# Nanobody substitutions against an arthropod PNT domain-containing protein

The target is a PNT domain-containing protein from Arthropoda: MPAQVPPLTPGTNKKMTEALKASFASWEKEQIKLNIVKDPREWNETAVEHWLSWAIREFSLEGVKLQQFCMRGKDICAMGKEAFLARAPPFMGDILWEHLEILQKGVEYTDCYPP

The starting nanobody, numbered sequentially along its chain: QVQLVESGGGLVQAGGSLRLSCAASGFILPFSAMGWYRQAPGKEREFVAAIPISGGNTYYADSVKGRFTISRDNAKNTVYLQMNSLKPEDTAVYYCAVVLLWNIGKPDRADYWGQGTQVTVSS

Co-folded model of the target and the binder:
Amino acid sequence: MPAQVPPLTPGTNKKMTEALKASFASWEKEQIKLNIVKDPREWNETAVEHWLSWAIREFSLEGVKLQQFCMRGKDICAMGKEAFLARAPPFMGDILWEHLEILQKGVEYTDCYPP
Amino acid sequence: QVQLVESGGGLVQAGGSLRLSCAASGFILPFSAMGWYRQAPGKEREFVAAIPISGGNTYYADSVKGRFTISRDNAKNTVYLQMNSLKPEDTAVYYCAVVLLWNIGKPDRADYWGQGTQVTVSS
């Protein structure tokens, strides 16, 4: 499971926004620690493995198999959403793909929310 | 702040069909799905179907697979649940919800709920 997602209460959307921001920051720290470039289309196979290992831990992605993704970042980014989702259990692939899409656009976490 | 407005519930005979609608207003976070949960009297709320807001796979509880279809109209930010071959066991209050993807199977963890719409299936 990702860093705790609070129960539904007044202000729940703000708490969930903060949890998502923390998860994005966690990947940024991992990238700096491992010297991984920001653009996933430039990742080698090792960088893809690091990203998947991080995501599996961060989001508790049960059933995601690293051997299904032994490829370069450009190959993952180019395969298309349908092909990508077929390689992962339900919902787990959707989480991975959405994160990958955000990284490809170079969008900061603040740009994911309306002003 | 997200507001969810359900419509389309009612009384129908077994074997019949209903289409539920849920219109969302406000901003929905990334990593979210819109979906349907239901609660029959005296039972716990249960997952029915969900569709990620980004698109992708649709997901269904085993009890409704092949009978129910979830779809989304991106232009109107509206989700639909087409319910076919209805059974008395489908009688429940149906709730539209917005939920983070990793919480879909946890009905007490949705971000936002609608007020619910009654579906009653008579034999």

Nothing here was tested in a lab; all structures and effects on binding are computed predictions.

## Design 1

Three substitutions enter the binder's CDR2: aspartate in place of Gly55, glutamate in place of Gly56 and leucine in place of Tyr59. Gly55 makes a backbone hydrogen bond to target Lys81, Gly56 only grazes the surface, and Tyr59 rests on target Pro90 and Phe91.

Predicted affinity falls, so the starting nanobody remains the current lead. No reliable pose emerges. Replacing flexible glycines may strain the loop, and the new acids could repel target Asp94.

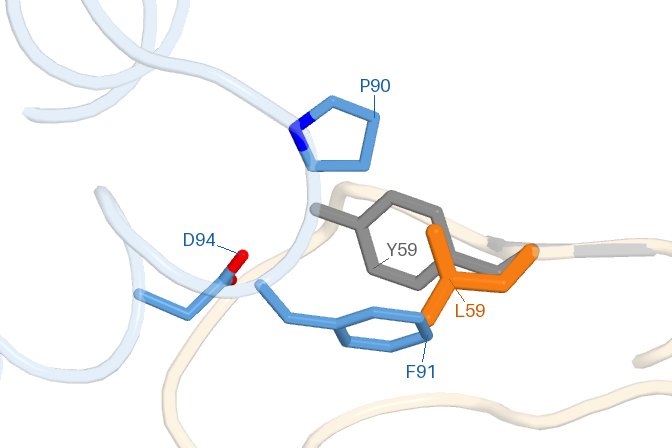
Leucine in place of Tyr59, overlaid on the earlier pose near target Pro90, Phe91 and Asp94 (old side chain gray, new orange, target blue). These views use one predicted model apiece and draw its polar contacts as dashes; the text follows the consensus of the predictions, so the two can differ.

## Design 2

Next come valine in place of Pro52, which touches target Asp94, and lysine in place of Tyr59, which covers target Pro90 and Phe91.

The pair is expected to enhance affinity and becomes the current lead. Val52 reaches both Phe91 and Asp94, while Lys59 keeps only Phe91. Binder Asn57 now packs against both residues and hydrogen-bonds to Asp94, suggesting that the loop settles more snugly.

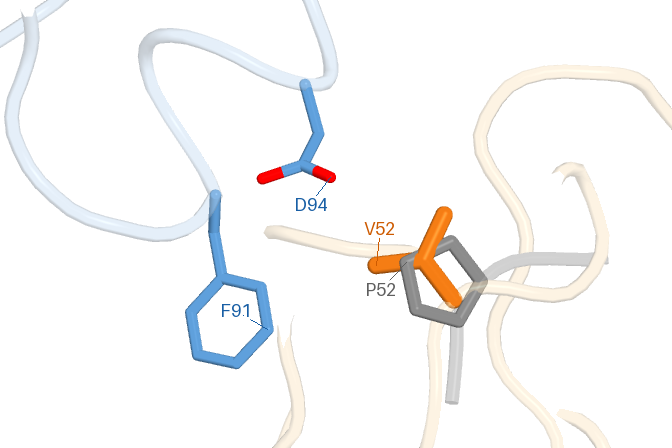
Valine in place of Pro52, with target Phe91 and Asp94.

## Design 3

CDR1 receives isoleucine in place of Phe27, whose ring lies against target Tyr113 and Pro114.

Predicted affinity is essentially unchanged, and Phe27 stays. Ile27 finds no lasting contact, so this grip on the target's tail probably contributes little.

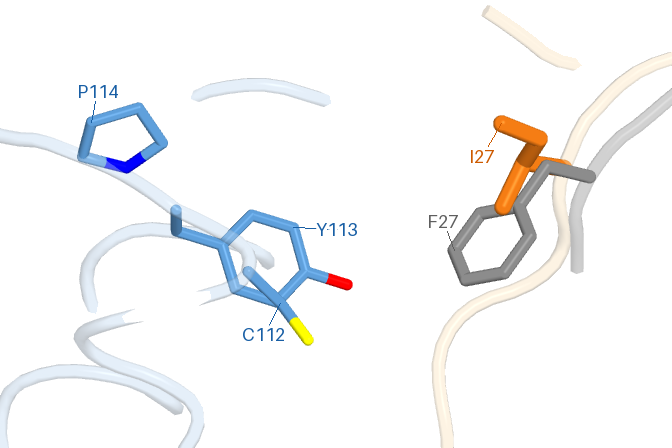
Isoleucine in place of Phe27, with target Cys112, Tyr113 and Pro114.

## Design 4

This design has arginine in place of Val52 and leucine in place of Gly55. The valine sits on target Phe91 and Asp94; the glycine's backbone bonds to target Lys81.

The combination is expected to hurt badly and is dropped. The model cannot place it confidently. Arginine could in principle pair with Asp94, but either bulky newcomer may crowd the loop.

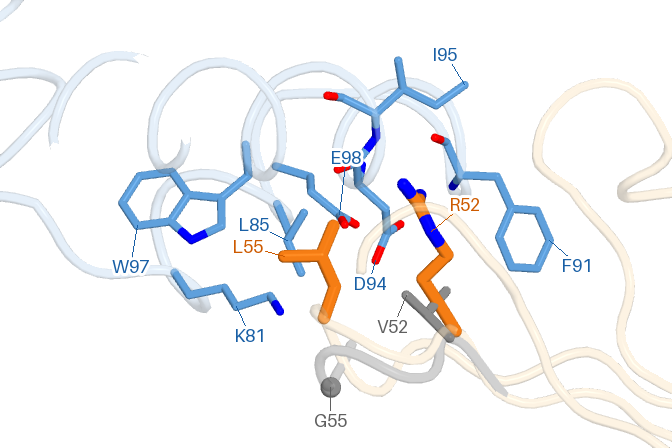
Arginine at 52 and leucine at 55, overlaid on the earlier pose near target Lys81, Phe91 and Asp94.

## Design 5

The only substitution is serine in place of Val52, the neighbor of target Phe91 and Asp94.

This is inferior by the score, so valine stays. Ser52 keeps Phe91 and hydrogen-bonds to Asp94, and binder Leu101 gains Phe91, but binder Asn57 stops packing on Asp94. The new bond apparently cannot repay the loss of valine's nonpolar bulk.

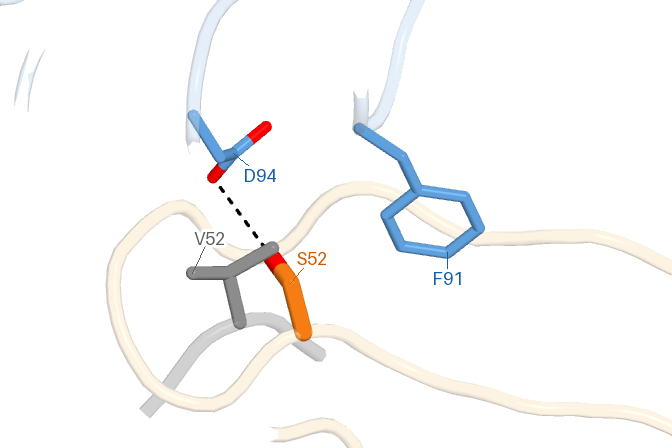
Serine in place of Val52, with target Phe91 and Asp94.

## Design 6

Two aromatics arrive: tyrosine in place of Leu29 in CDR1, and phenylalanine in place of Leu100 in CDR3. Both leucines touch target Met16, and Leu29 also meets Leu20.

Predicted affinity rises, making this the current lead. Tyr29 spans target Met16, Thr17, Leu20, Tyr113 and Pro114, and hydrogen-bonds to Thr17 and the Asn13 backbone. Phe100 and binder Pro30 both gain Leu20. The larger rings probably cover this greasy helix face better, though their individual shares are unknown.

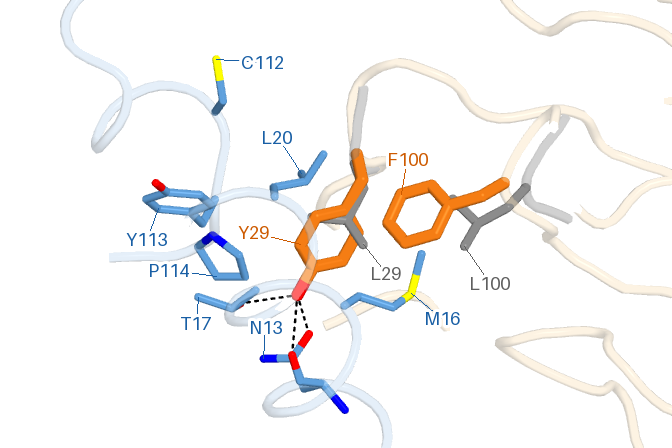
Tyrosine at 29 and phenylalanine at 100, with target Asn13, Met16, Thr17 and Leu20.

## Design 7

Here the binder has tryptophan in place of Tyr29, leucine in place of Trp102 and tryptophan in place of Ile104. Tyr29 bridges the target's Met16 helix and tail, Trp102 touches target Phe59 and Ile95, and Ile104 touches target Phe91.

The set is expected to reduce affinity sharply and is discarded. Positions 102 and 104 keep their partners, but Trp29 loses both hydrogen bonds and the tail, while binder Pro30 and Phe100 leave target Leu20. A poorer fit around position 29 is one plausible cause.

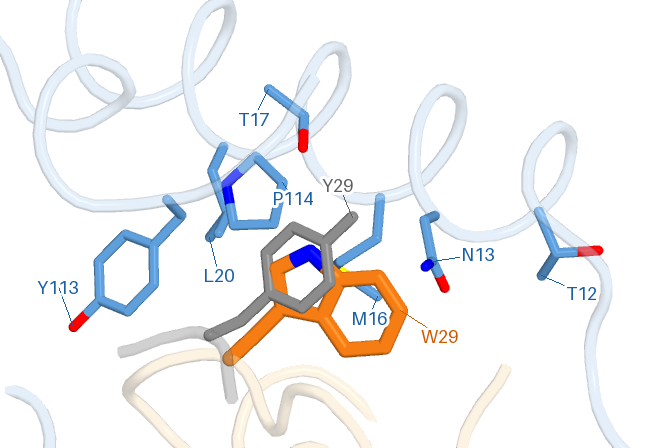
Tryptophan in place of Tyr29, with target Asn13, Met16, Thr17 and Leu20.

## Design 8

The substitutions are methionine in place of Phe31 and leucine in place of Phe100. CDR1's Phe31 nestles among target Leu20, Phe24, Ile95, Glu98, His99 and Ile102, with a backbone hydrogen bond to Glu98. Phe100 covers target Met16 and Leu20.

Together they are expected to hurt, and both phenylalanines stay. Leu100 keeps its partners, but Met31 loses Ile95, Ile102 and the hydrogen bond. Binder Tyr29 also loses its bond to target Asn13. A flexible chain may fill this pocket less well than a ring.

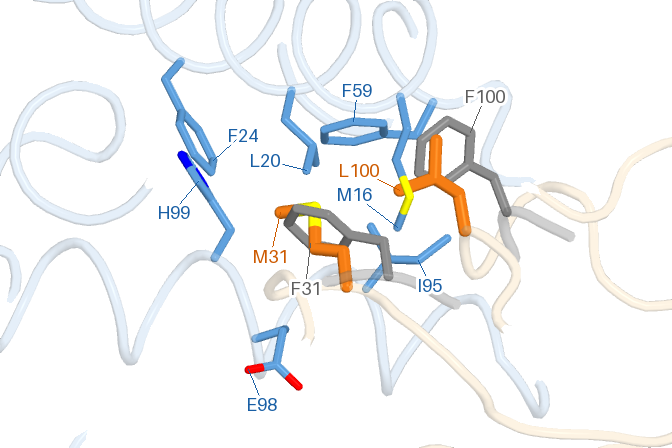
Methionine at 31 and leucine at 100, with target Met16, Leu20, Phe24 and Glu98.

## Design 9

Alanine goes in place of Tyr29, which bonds to target Asn13 and Thr17, and glutamine in place of Gly55, now only skimming target Lys81 and Asp94.

Predicted affinity falls steeply, leaving the current lead unchanged. No dependable pose is found. Alanine cannot supply tyrosine's packing or hydroxyl, although losing the glycine may also matter.

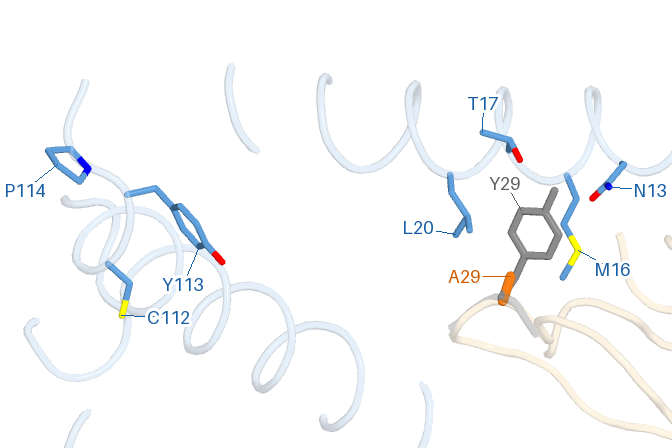
Alanine in place of Tyr29, with target Asn13, Met16, Thr17 and Leu20.

## Design 10

This design puts leucine in place of both Pro30, which touches target Leu20 and Cys112, and Ile104, which touches target Phe91.

It is far inferior by the score and is set aside. Without a trustworthy pose, contacts cannot explain why. Proline's rigidity may help position its aromatic neighbors in CDR1.

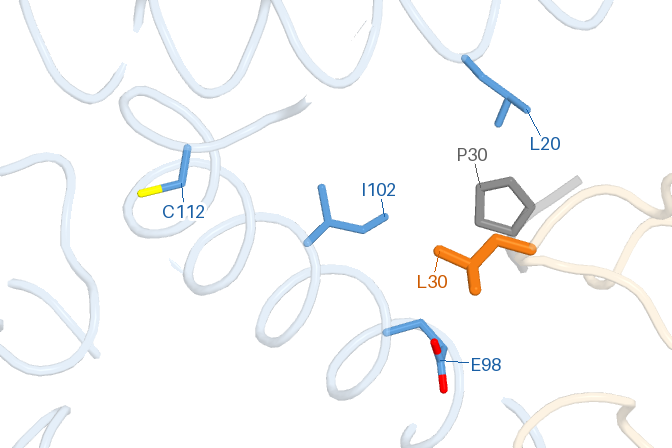
Leucine in place of Pro30, with target Leu20 and Cys112.

## Design 11

Leucine in place of Phe31 is tried alone, in the pocket around target Phe24, Ile95 and Ile102.

This substitution is expected to reduce affinity greatly, so Phe31 stays. The complex no longer models convincingly. Since leucine is also hydrophobic, the pocket appears to need the ring's size and flat shape.

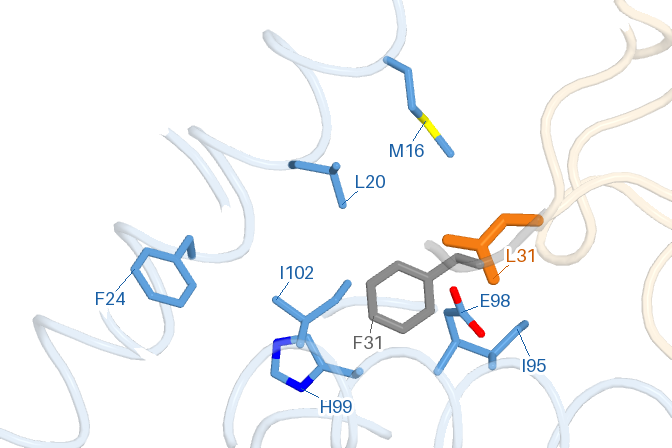
Leucine in place of Phe31, with target Leu20, Phe24, Ile95 and Ile102.

## Design 12

Now there is serine in place of Tyr29, which stretches from target Asn13 to Pro114, and methionine in place of Ile104, beside target Phe91.

A large fall in predicted affinity rules the pair out, and the pose is uncertain. Serine keeps a hydroxyl but probably lacks the reach to use it as tyrosine does; methionine's role is unresolved.

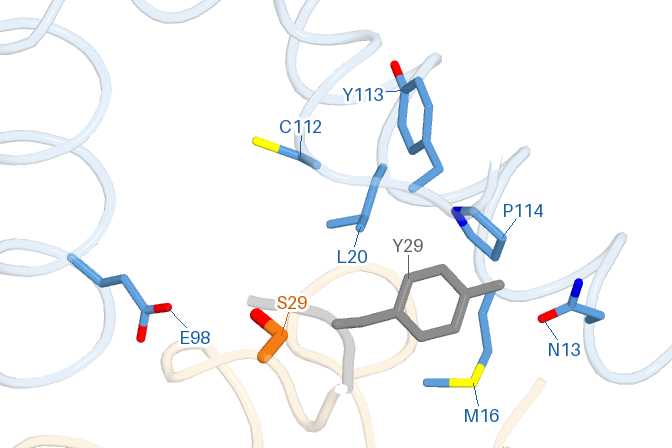
Serine in place of Tyr29, overlaid on the earlier pose near target Asn13, Met16 and Tyr113.

## Design 13

At the end of CDR3 comes leucine in place of Tyr112, which packs against target Leu8, Thr12 and Met16 and hydrogen-bonds to Asn13.

The substitution is expected to help and joins the current lead. Leu112 touches Thr12, Asn13 and Met16, giving up Leu8 and the hydrogen bond. Those contacts do not explain the gain; perhaps this edge accommodates a smaller residue more easily.

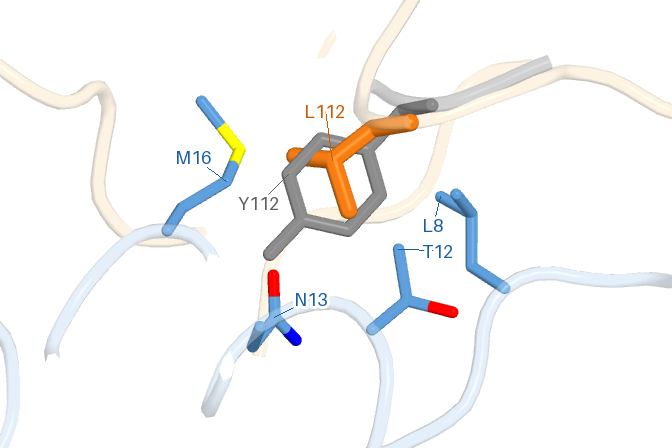
Leucine in place of Tyr112, with target Leu8, Thr12, Asn13 and Met16.

## Design 14

This one combines glutamate in place of Ser54, tyrosine in place of Phe100 and aspartate in place of Leu101. Ser54 hydrogen-bonds to target Lys81 and Glu98, Phe100 covers target Met16 and Leu20, and Leu101 lies on target Asp94 and Ile95.

The trio is expected to hurt severely and is not kept. No credible pose results. Both new carboxylates would face acidic target residues, so repulsion is a reasonable suspect.

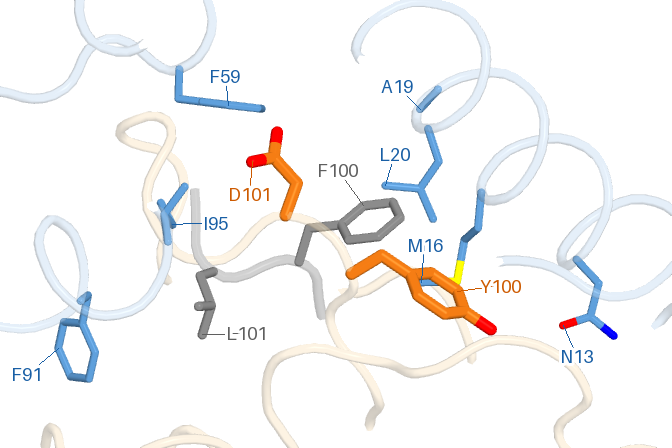
Tyrosine at 100 and aspartate at 101, overlaid on the earlier pose near target Met16, Leu20 and Ile95.

## Design 15

Glutamine goes in place of Phe27, which lies along target Cys112 to Pro114, and tyrosine in place of Phe100, over target Met16 and Leu20.

By the score this is much inferior, and the current lead stands. Gln27 has no stable partner, Tyr100 keeps only Met16, and binder Tyr29 stops packing on target Thr17, Leu20 and Pro114. Since design 3 tolerated losing Phe27's contacts, suspicion leans toward the added hydroxyl at 100.

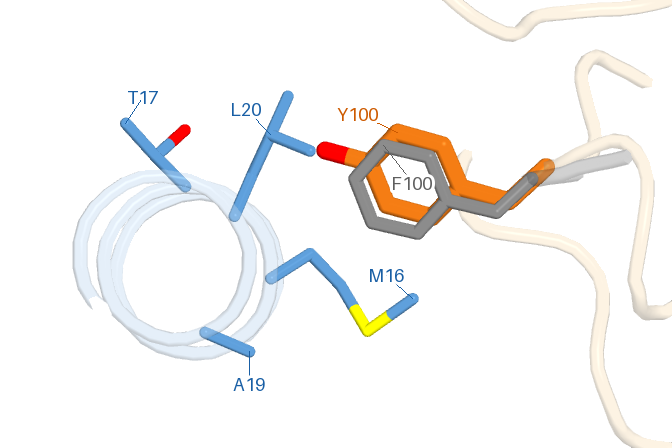
Tyrosine in place of Phe100, with target Met16, Ala19 and Leu20.

## Design 16

The binder gets glutamine in place of Tyr29, its link between the target's Met16 helix and tail, and valine in place of Lys59, which touches target Phe91.

Predicted affinity falls a long way, so neither is retained. Val59 still meets Phe91. Gln29 hydrogen-bonds to target Asn13 and Thr17 but misses Leu20, Tyr113 and Pro114, suggesting that polar bonds cannot replace the ring's packing.

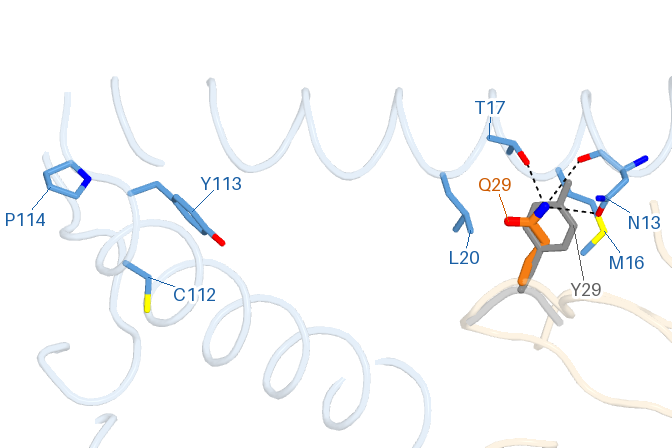
Glutamine in place of Tyr29, with target Asn13, Thr17, Leu20 and Tyr113.

## Design 17

The substitutions are arginine in place of Ser54, isoleucine in place of Thr58 and aspartate in place of Leu112. Ser54 bonds to target Lys81 and Glu98, Thr58 brushes target Phe91, and Leu112 touches target Thr12, Asn13 and Met16.

This design is superior by the score and becomes the current lead. Arg54 keeps only the backbone bond to Lys81, while Ile58 and Asp112 make little contact. The pose shifts, however: binder Gly55 and Asn57 gain backbone hydrogen bonds to Lys81 and Asp94 respectively, and binder Trp102 reaches target Leu20. The benefit may come from this reseating, which cannot be assigned to one substitution.

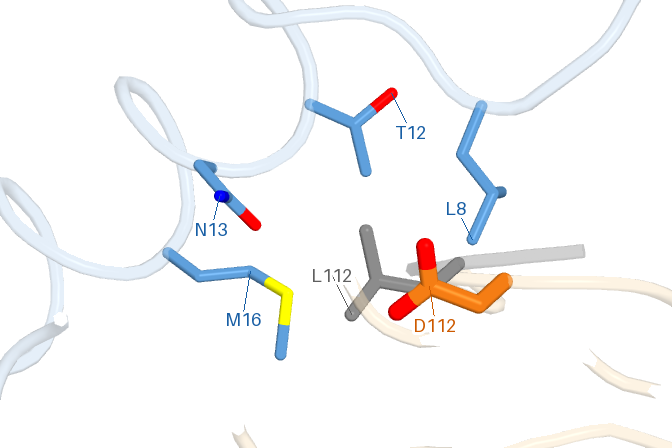
Aspartate in place of Leu112, with target Thr12, Asn13 and Met16.

## Design 18

The single substitution is arginine in place of Phe100, which covers target Met16 and Leu20.

Arginine is expected to reduce affinity substantially, so Phe100 stays. Arg100 retains only Met16, and binder Trp102 also loses Leu20. A charged group probably suits this nonpolar patch poorly.

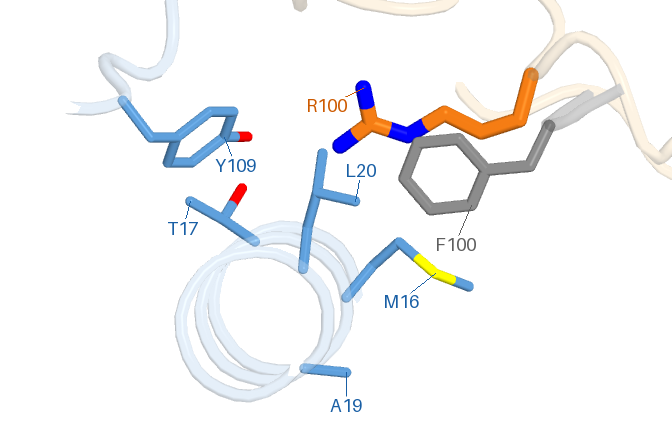
Arginine in place of Phe100, with target Met16, Ala19 and Leu20.

## Design 19

This design has leucine in place of Phe31, in the pocket by target Phe24, and threonine in place of Ile58, which only grazes target Phe91.

Predicted affinity falls heavily, and both are rejected. The pose moves: Leu31 gains target Phe59 but loses His99 and Ile102, and binder Trp102 leaves target Leu20. Thr58 remains peripheral. Design 11 makes leucine the likelier cause.

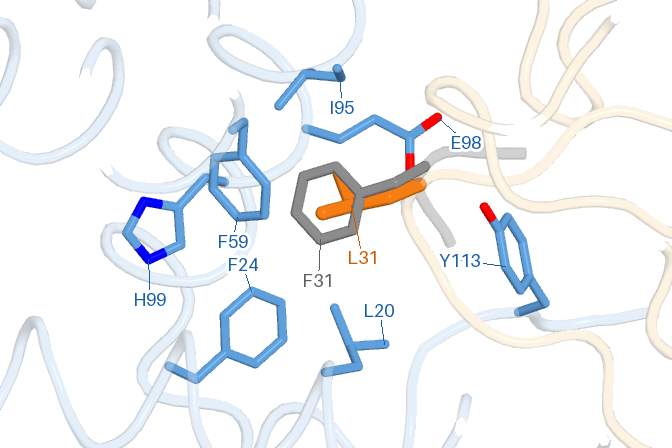
Leucine in place of Phe31, with target Phe24, Phe59, Ile95 and His99.

## What the predictions favor

Design 17 is the best overall, far superior to the start by the score, with a confidently modelled interface. It carries Tyr29, Val52, Arg54, Ile58, Lys59, Phe100 and Asp112.

Its sequence: QVQLVESGGGLVQAGGSLRLSCAASGFIYPFSAMGWYRQAPGKEREFVAAIVIRGGNIKYADSVKGRFTISRDNAKNTVYLQMNSLKPEDTAVYYCAVVFLWNIGKPDRADDWGQGTQVTVSS

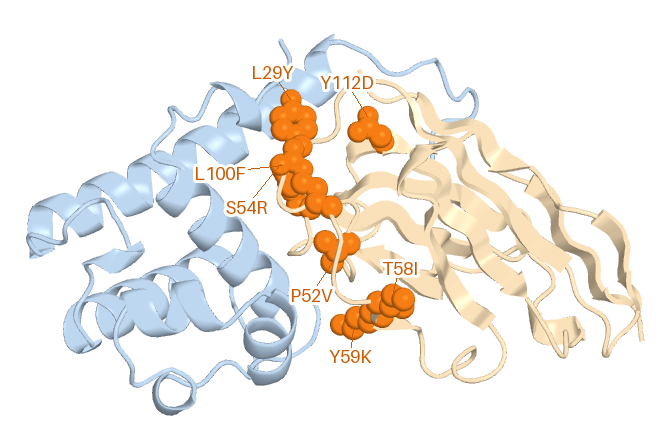
The final complex, with the target pale blue, the binder pale orange and changed side chains as orange spheres.

The predictions favor aromatic coverage of the target's hydrophobic face. Binder position 31 wants phenylalanine in the pocket around target Leu20, Phe24, Ile95 and Ile102. Position 29 does best with tyrosine, which combines broad packing with hydrogen bonds to target Asn13 and Thr17. Position 100 favors phenylalanine over target Met16 and Leu20. Binder Pro30, Leu101, Trp102 and Ile104 add nonpolar support, though none was varied alone.

Around target Lys81, Phe91 and Asp94, the models favor a compact CDR2, with valine at 52, glycine at 55 and Asn57 free to hydrogen-bond. Binder positions 27 and 112 appear more forgiving.

Avoid shrinking the rings at 29 and 31 or adding polarity at 100. Be wary, too, of replacing Gly55 or placing acids opposite target Asp94 and Glu98, although those warnings rest on combined substitutions.